Antibody Fv variants against a PPC domain-containing protein

The target is a PPC domain-containing protein from Bilateria.

Target sequence: MAESALKVFPMRLTPGMELRTSLQDFVREKGLKAPFVMTCCGSVTKITLRFAQKPDGGINDIKTFNEHFEITSLVGTFSSELLEGCECHLHITLGRADGSTLSGHLVGDAIIFTTAEVVLGECTDAVFTREFDEATGFDELVVKPRKD

Starting Fv, with heavy (HC) and light (LC) chains each numbered sequentially: VH: EVQLVESGGGLVQPGGSLRLSCAASGFTFRPYAMNWVRQAPGKGLEWVGEIKPRTKKLTTHYAESVKGRFTISRDDSKNSLYLQMNSLKTEDTAVYYCARVVGYGSDAEYNKLGFDPWGQGTTVTVSS VL: DIVMTQTPLSLSVTPGQPASISCKSSQSLLNKIEVTDLNWVLQKPGQSPQRLIYEVSKRASGVPDRFSGSGSGTDFTLKISRVEAEDVGVYYCMQLLELTTFGQGTKLEIK

Modelled complex:
């Protein structure tokens, strides 16, 4: 695997913004080719999560929560190979008012309550793409060197 | 530019067969669900069927009016979508469009943003 | 199948005046991530269809802000605040929640 230099992009999302599409728009506008979430903290009033696949192979549970959460972790990568938007693969961990936690694959709307303080990193010497992986049956991350 | 171009339309007799192609360019084809939509002369839009990407096992679905007679397939290595039409009837006469479902790659099933782009269409005439 | 019913089926408008098109679905278009899957498509004369509105109210790229969508549940509306000559065509509502179905279309003409 090739090493890479790192460039960072700090930003703030404000009330009512949608977390996923705001980050996707930023990645597209800056032309980032190998971006990832370095840190994100803040709060949301709505979240939709896809949970882990059940052991019996059934359909993954998807659930929408309309309540206030603290964002305690957001991790993931973006692929910018798709023309109109970037594909994102994001997992989030949230704290509820009672201190319990909730985690999953972030799908759908994540509506900012007061703020999200985000730092995106970019591997300036790499490109993140997605390619079908025969072993998993999914489109998986492929890291390629950037060609000059 | 993001583009879809249909081809293979023509005149065919009832009971005949025809194969339509849709060539994609300007975007990564393989992760998108693709659809066929038709429009009979002077009529509205009618959905024909869909094919899911390989990550959804290339699952297909068809309108009742064409089920059993039409087959949708795709070739991701050629960025192409196909519609095999068998046992054609006069009511199959239409302009046939291909269309891409807009979405977020692997999450497109949950975040469908409509059809974009649409192709320019290819005309199929079924007449004796 | 989800049935999509448009009214009116034909509309003649003086340039500069507003237009309104209704679409009713036979069942809720709310998906499992609580997004409403209602789209509007425009087909201009002699052209292929084009995406106009998605998720009830979101304008596709390049669509002027005189176009607006609204609604919830099963009742949806497309409005054009000031009709222009280039707005002539047939407008379809469309759902992608369960397979795909279109409304009958509304033909917009200029008086």
């Amino acid at each position: 695997m090739a090493e890479s230099a790192l460039k960072v992009f700090p930003m703030r999302l404000t009330p009512g913004m949608e977390l996923r599409t705001s980050l996707q728009d930023f990645v597209r506008e800056k032309g980032l080719k190998a971006p990832f979430v370095m840190t994100c903290c803040g709060s949301v009033t709505k979240i939709t999560l896809r949970f882990a696949q059940k052991p019996d192979g059934g359909i993954n549970d998807i659930k929408t929560f309309n309540e206030h959460f603290e964002i305690t972790s957001l991790v993931g990568t973006f692929s910018s190979e798709l023309l109109e938007g970037c594909e994102c693969h994001l997992h989030i961990t949230l704290g509820r008012a009672d201190g319990s936690t909730l985690s999953g694959h972030l799908v759908g709307d994540a509506i900012i309550f007061t703020t999200a303080e985000v730092v995106l990193g970019e591997c300036t010497d790499a490109v993140f793409t997605r390619e079908f992986d025969e072993a998993t049956g999914f489109d998986e991350l492929v890291v390629k060197p950037r060609k000059d | 530019e993001v583009q879809l171009v249909e081809s293979g339309g023509g005149l065919v007799q009832p009971g005949g067969s025809l194969r339509l192609s849709c060539a994609a360019s300007g975007f990564t084809f393989r992760p998108y669900a693709m659809n066929w939509v038709r429009q009979a002369p002077g009529k509205g839009l009618e959905w024909v069927g869909e094919i899911k990407p390989r990550t959804k096992k290339l699952t297909t679905h068809y309108a009742e009016s064409v089920k059993g007679r039409f087959t949708i397939s795709r070739d991701d290595s050629k960025n192409s979508l196909y519609l095999q039409m068998n046992s054609l009837k006069t009511e199959d006469t239409a302009v046939y469009y291909c269309a891409r479902v807009v979405g977020y790659g692997s999450d497109a099933e949950y975040n469908k943003l409509g059809f974009d782009p649409w192709g320019q269409g290819t005309t199929v005439t079924v007449s004796s | 199948d989800i049935v999509m019913t448009q009214t009116p089926l034909s509309l003649s408008v003086t340039p500069g005046q507003p237009a309104s098109i209704s679409c009713k679905s036979s069942q809720s278009l709310l998906n499992k991530i609580e997004v409403t899957d209602l789209n509007w498509v425009l087909q201009k004369p002699g052209q292929s269809p084009q995406r106009l509105i998605y998720e009830v109210s979101k304008r596709a790229s390049g669509v002027p802000d005189r176009f607006s969508g609204s609604g919830s549940g099963t009742d949806f509306t497309l409005k054009i605040s000031r009709v222009e000559a280039e707005d002539v065509g047939v407008y379809y509502c469309m759902q992608l929640l369960e397979l795909t179905t279109f409304g009958q279309g509304t033909k917009l003409e200029i008086k």

All structures and binding effects described here are computed predictions rather than experimental measurements.

1. Q: HC R30H replaces a CDR-H1 arginine that forms a salt bridge with target D139, hydrogen-bonds to the backbone of target R130 and rests against target E131. If built, would this variant beat the starting design at binding? A: Probably not; it is predicted to fall far short. No reliable bound arrangement emerges. Histidine is shorter and mostly uncharged, so it likely cannot reproduce the arginine's polar contacts.

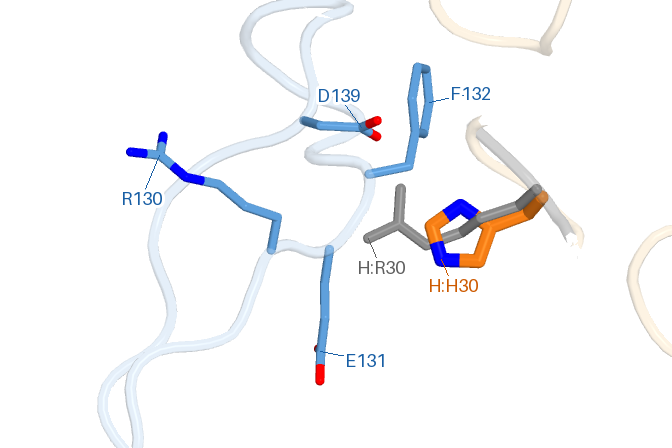
HC R30H overlaid on the earlier pose, with the old side chain gray, the new one orange, and target R130, E131, F132 and D139 blue. Each close-up shows one of several predicted models, with close polar atoms joined by dashes; the text counts only contacts that most of the models share.

2. Q: HC R30Y exchanges the same arginine, with its links to target R130, E131 and D139, for tyrosine. How does this affect the bound state? A: The modelled bound state is greatly destabilised relative to the start. The binder's placement is uncertain, but the result suggests that bulk and a hydroxyl cannot replace a positive charge beside target D139.

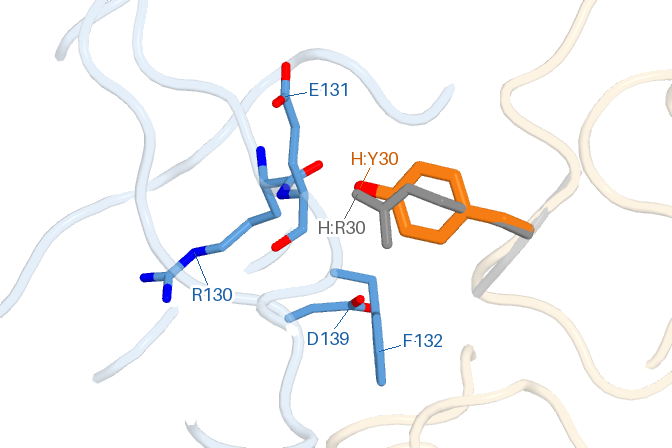
HC R30Y overlaid on the earlier pose, with target R130, E131, F132 and D139.

3. Q: LC E34K reverses the charge of a CDR-L1 glutamate that lies against target T64 and hydrogen-bonds to target N66. Could it give a tighter hold? A: No, a far looser hold is predicted. The lysine's contacts cannot be assigned with confidence, though repulsion from nearby target K46 is a plausible cause.

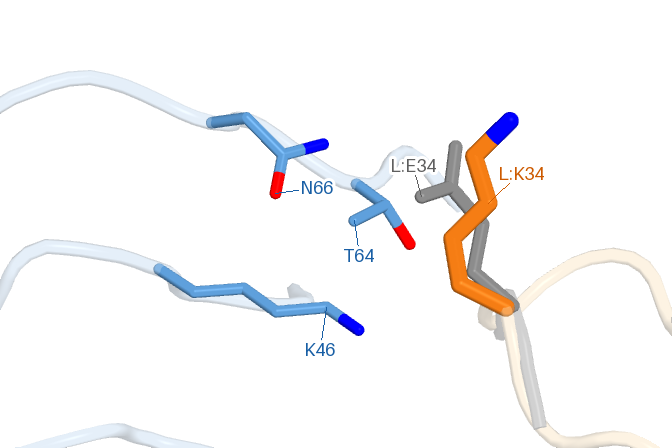
LC E34K overlaid on the earlier pose, with target K46, T64 and N66.

4. Q: HC Y110F removes the hydroxyl from a CDR-H3 tyrosine that sits against target I62. Is this variant a poorer binder than the start? A: Yes, it is computed to be much poorer, with no dependable pose. Phenylalanine keeps the ring, so the contact with target I62 does not explain the loss. The hydroxyl may serve a polar partner, perhaps target R50.

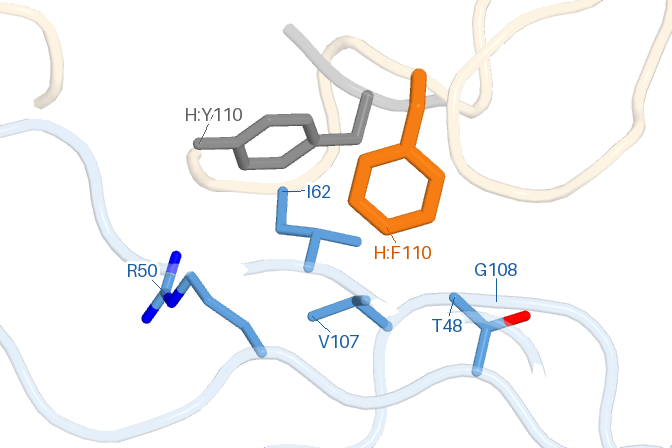
HC Y110F with target T48, R50, I62, V107 and G108.

5. Q: HC P31N replaces a CDR-H1 proline that only grazes target D139. How does the variant bind compared with the start? A: It is predicted to bind far more weakly, so the starting design remains the best so far. No convincing complex is found, and the proline's faint contact does not account for so large an effect.

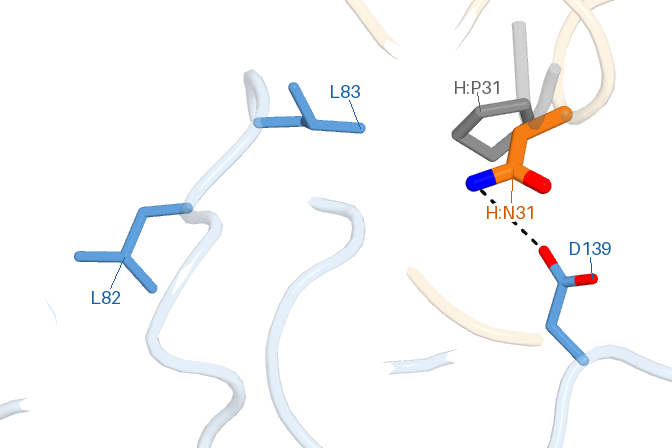
HC P31N with target L82, L83 and D139.

6. Q: LC V35K puts lysine in place of a CDR-L1 valine that has no consistent contact with the target. If made, would this variant outdo the start? A: Most likely, yes, according to the prediction. The lysine forms a salt bridge with target D109, and LC I33 gains contact with target G108. A long, positive side chain apparently reaches an acidic partner that valine cannot use. The substitution is carried forward.

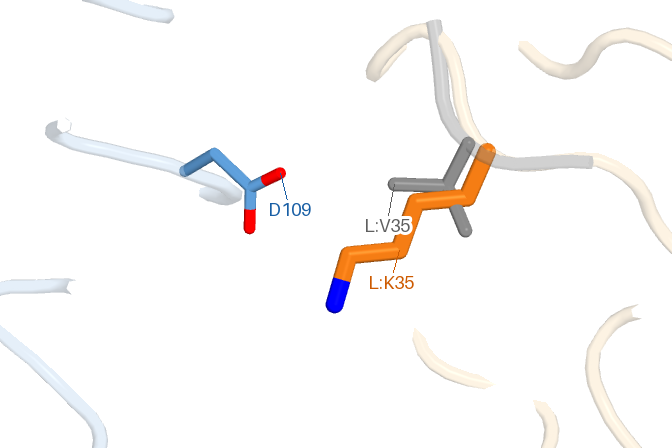
LC V35K with target D109.

7. Q: HC R54Q changes a CDR-H2 arginine that leans on target F132 and forms a salt bridge with target E134. What is the impact on the bound state? A: Its computed stability is essentially that of the best design so far. Glutamine keeps the contact with target F132 but loses the salt bridge, which suggests that this charge pair adds little. The substitution is not kept.

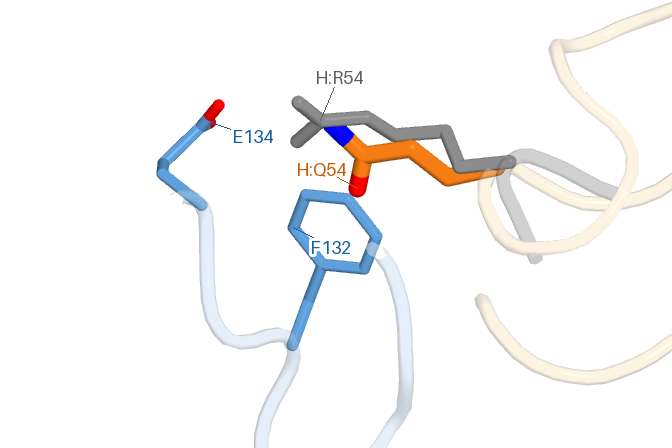
HC R54Q with target F132 and E134.

8. Q: HC R30T puts a small polar residue where arginine engages target R130, E131 and D139. Could it tighten the hold of the design carrying LC V35K? A: No, the hold is expected to be much looser. The variant has no trustworthy pose. Threonine probably lacks both the reach for the target backbone and the charge for target D139.

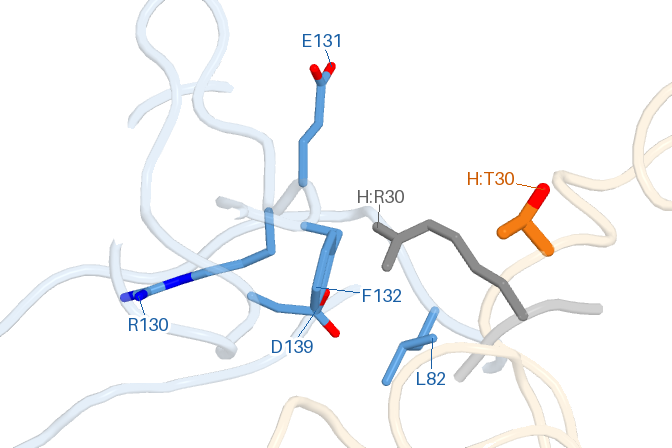
HC R30T with target L82, R130, E131, F132 and D139.

9. Q: HC R30D swaps that arginine, the partner of target R130, E131 and D139, for an acid. Is this a poorer binder than the best design so far? A: Yes, a far poorer one in the prediction. Its binding geometry is unresolved, but aspartate would presumably forfeit the salt bridge and face like charges on target E131 and D139. The arginine stays.

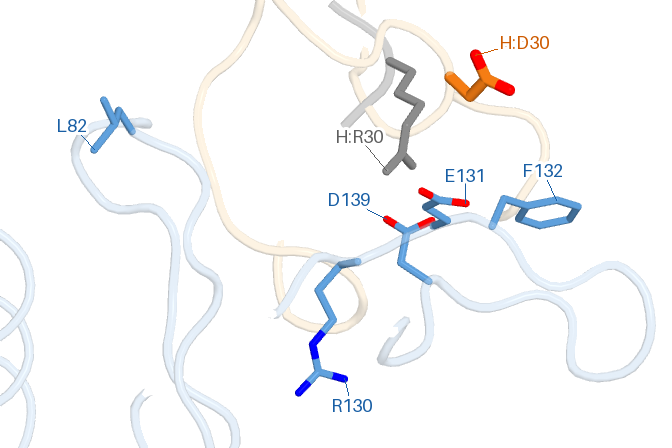
HC R30D with target L82, R130, E131, F132 and D139.

10. Q: LC E34D shortens a glutamate that, in the best design so far, forms a salt bridge with target K46 and touches target T64. Would this variant, once built, bind better than that design? A: Most likely, yes; it is predicted to improve binding. Aspartate keeps both contacts, and elsewhere LC R51 gains a salt bridge with target E84. The local contacts alone do not explain the gain, though a shorter acid may let the binder settle differently. LC E34D is carried forward with LC V35K.

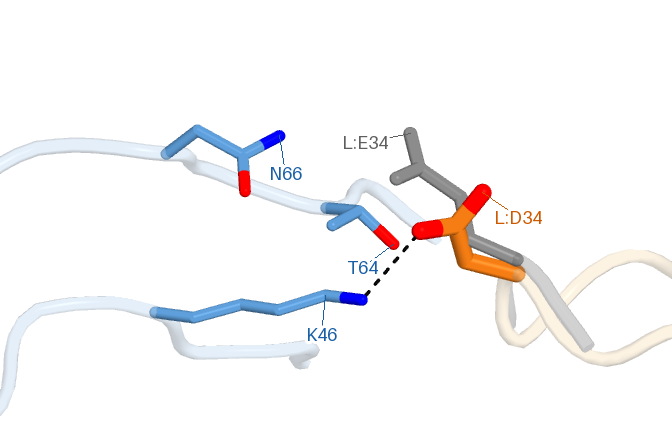
LC E34D with target K46, T64 and N66.

11. Q: HC Y104N replaces a CDR-H3 tyrosine lying against target E87. Assuming it were made, would the variant beat the best design so far? A: Probably not; the two are predicted to be about even. Asparagine touches target L83 instead, and the bridge from LC R51 to target E84 disappears. Neither the ring nor that bridge seems essential. The substitution is set aside.

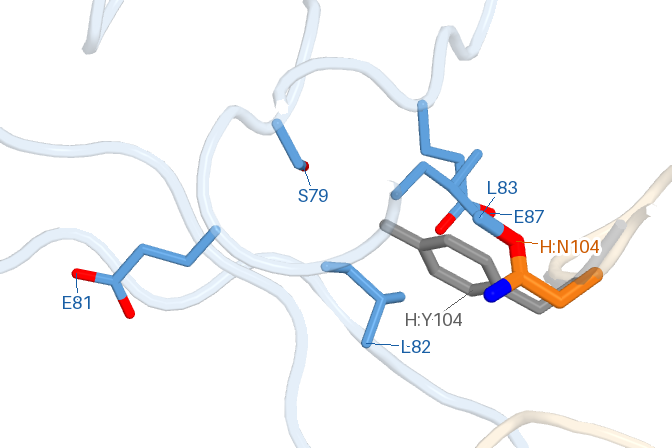
HC Y104N with target S79, E81, L82, L83 and E87.

12. Q: HC S106R enlarges a CDR-H3 serine that just brushes target R50, E87 and H105. How would you characterise its effect on the bound state? A: The modelled stability is about unaltered. Arginine meets target F138 and forms a salt bridge with target E140, while HC D107 gains contact with target V107. The cost of confining and partly desolvating a long, charged side chain may cancel these additions. Serine is retained.

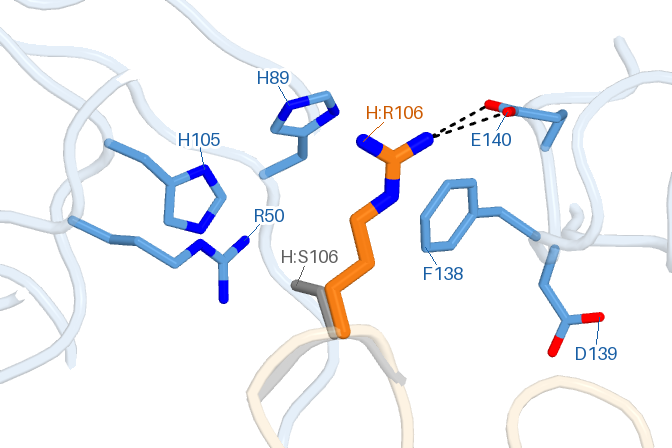
HC S106R with target R50, H105, F138 and E140.

13. Q: HC D107G removes the CDR-H3 side chain that forms a salt bridge with target R20. Could this give the binder a firmer grip? A: No, the computed grip is far looser, and no clear binding position emerges. Losing the charge pair is the likely cause, although glycine may also make the loop too flexible. Aspartate stays.

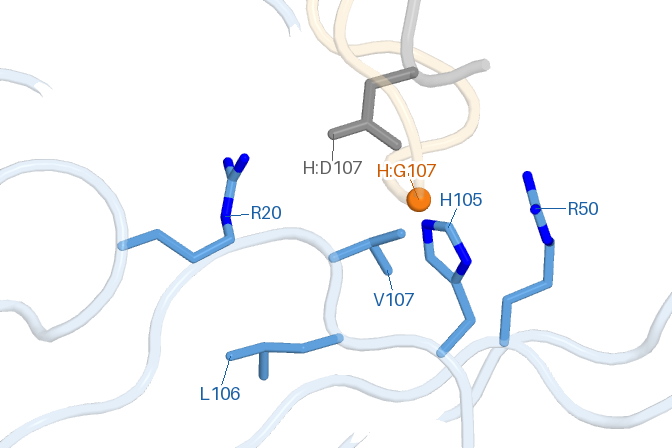
HC D107G overlaid on the earlier pose, with target R20, R50, H105 and V107.

14. Q: HC Y104Q puts glutamine in place of the tyrosine that contacts target E87. Is the variant a poorer binder than the best design so far? A: No, it is predicted to be roughly equivalent. Glutamine makes only glancing contact with target R20 and Q24, again suggesting that little depends on an aromatic ring here. The substitution is not adopted.

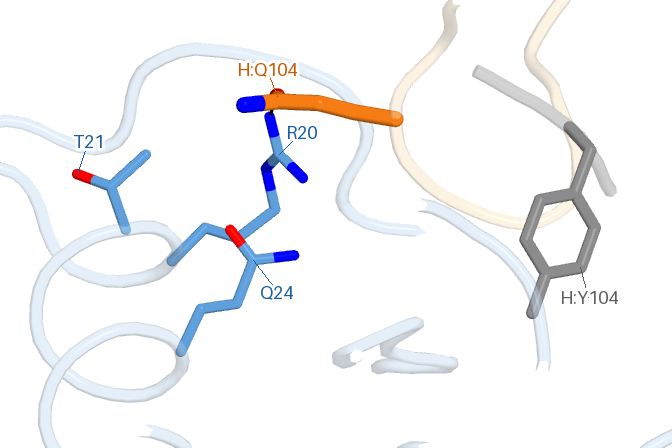
HC Y104Q, with the earlier binder overlaid on the new pose, beside target R20, T21 and Q24.

15. Q: HC P31K puts lysine in place of the proline that lightly touches target D139. How does the variant bind compared with the best design so far? A: It is predicted to bind more tightly. Lysine lies against target L82 and forms salt bridges with target E87 and D139. HC Y32 gains contact with target E84, while LC R51 loses its bridge to that residue. Since asparagine at HC 31 fares badly in the starting design, the benefit probably comes from lysine's charge and reach rather than from removing proline. The substitution is kept.

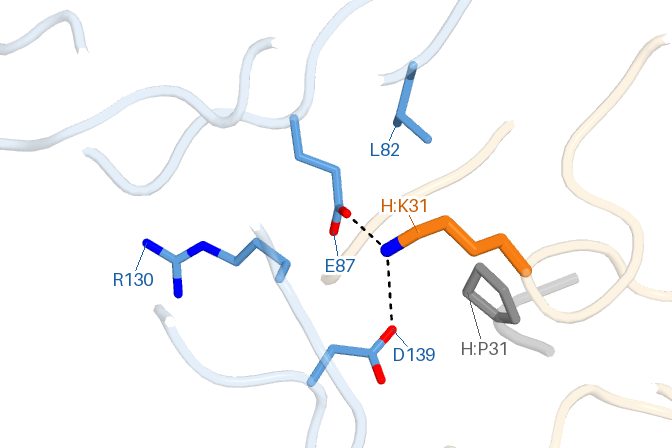
HC P31K with target L82, E87, R130 and D139.

The best design overall is HC P31K + LC E34D + LC V35K. It is predicted to bind far better than the start, and its interface is modelled with moderate confidence.

Final sequence: VH: EVQLVESGGGLVQPGGSLRLSCAASGFTFRKYAMNWVRQAPGKGLEWVGEIKPRTKKLTTHYAESVKGRFTISRDDSKNSLYLQMNSLKTEDTAVYYCARVVGYGSDAEYNKLGFDPWGQGTTVTVSS VL: DIVMTQTPLSLSVTPGQPASISCKSSQSLLNKIDKTDLNWVLQKPGQSPQRLIYEVSKRASGVPDRFSGSGSGTDFTLKISRVEAEDVGVYYCMQLLELTTFGQGTKLEIK

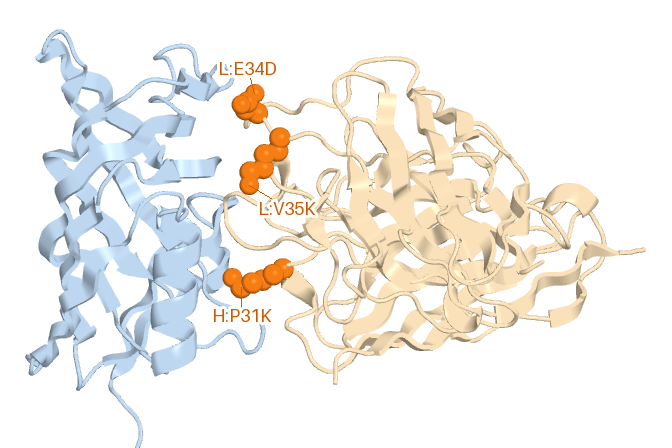
The final complex, with the target pale blue, the binder pale orange and the side chains that differ from the start as orange spheres.

The predictions favour a binder that matches the target's charges patch by patch. In CDR-H1, they call for long, positive side chains: HC R30 for target D139 and the backbone of target R130, and HC K31 for target E87 and D139. In CDR-H3, they favour an acid at HC 107 facing target R20, and tyrosine at HC 110, which in the final model rests on target R50 and I62 and hydrogen-bonds to the former. In CDR-L1, they prefer a short acid at LC 34 for target K46, beside lysine at LC 35 for target D109.

Further packing comes from HC T55 against target F132 and F138, and from LC I33 against target T48, V107 and G108, though neither position is varied. HC 54, 104 and 106 tolerate the substitutions tried without predicted gain, so an added salt bridge does not always help. The changes to avoid, by these predictions, are replacing HC R30, placing asparagine at HC 31, stripping HC D107 of its side chain or HC Y110 of its hydroxyl, and reversing the charge at LC 34.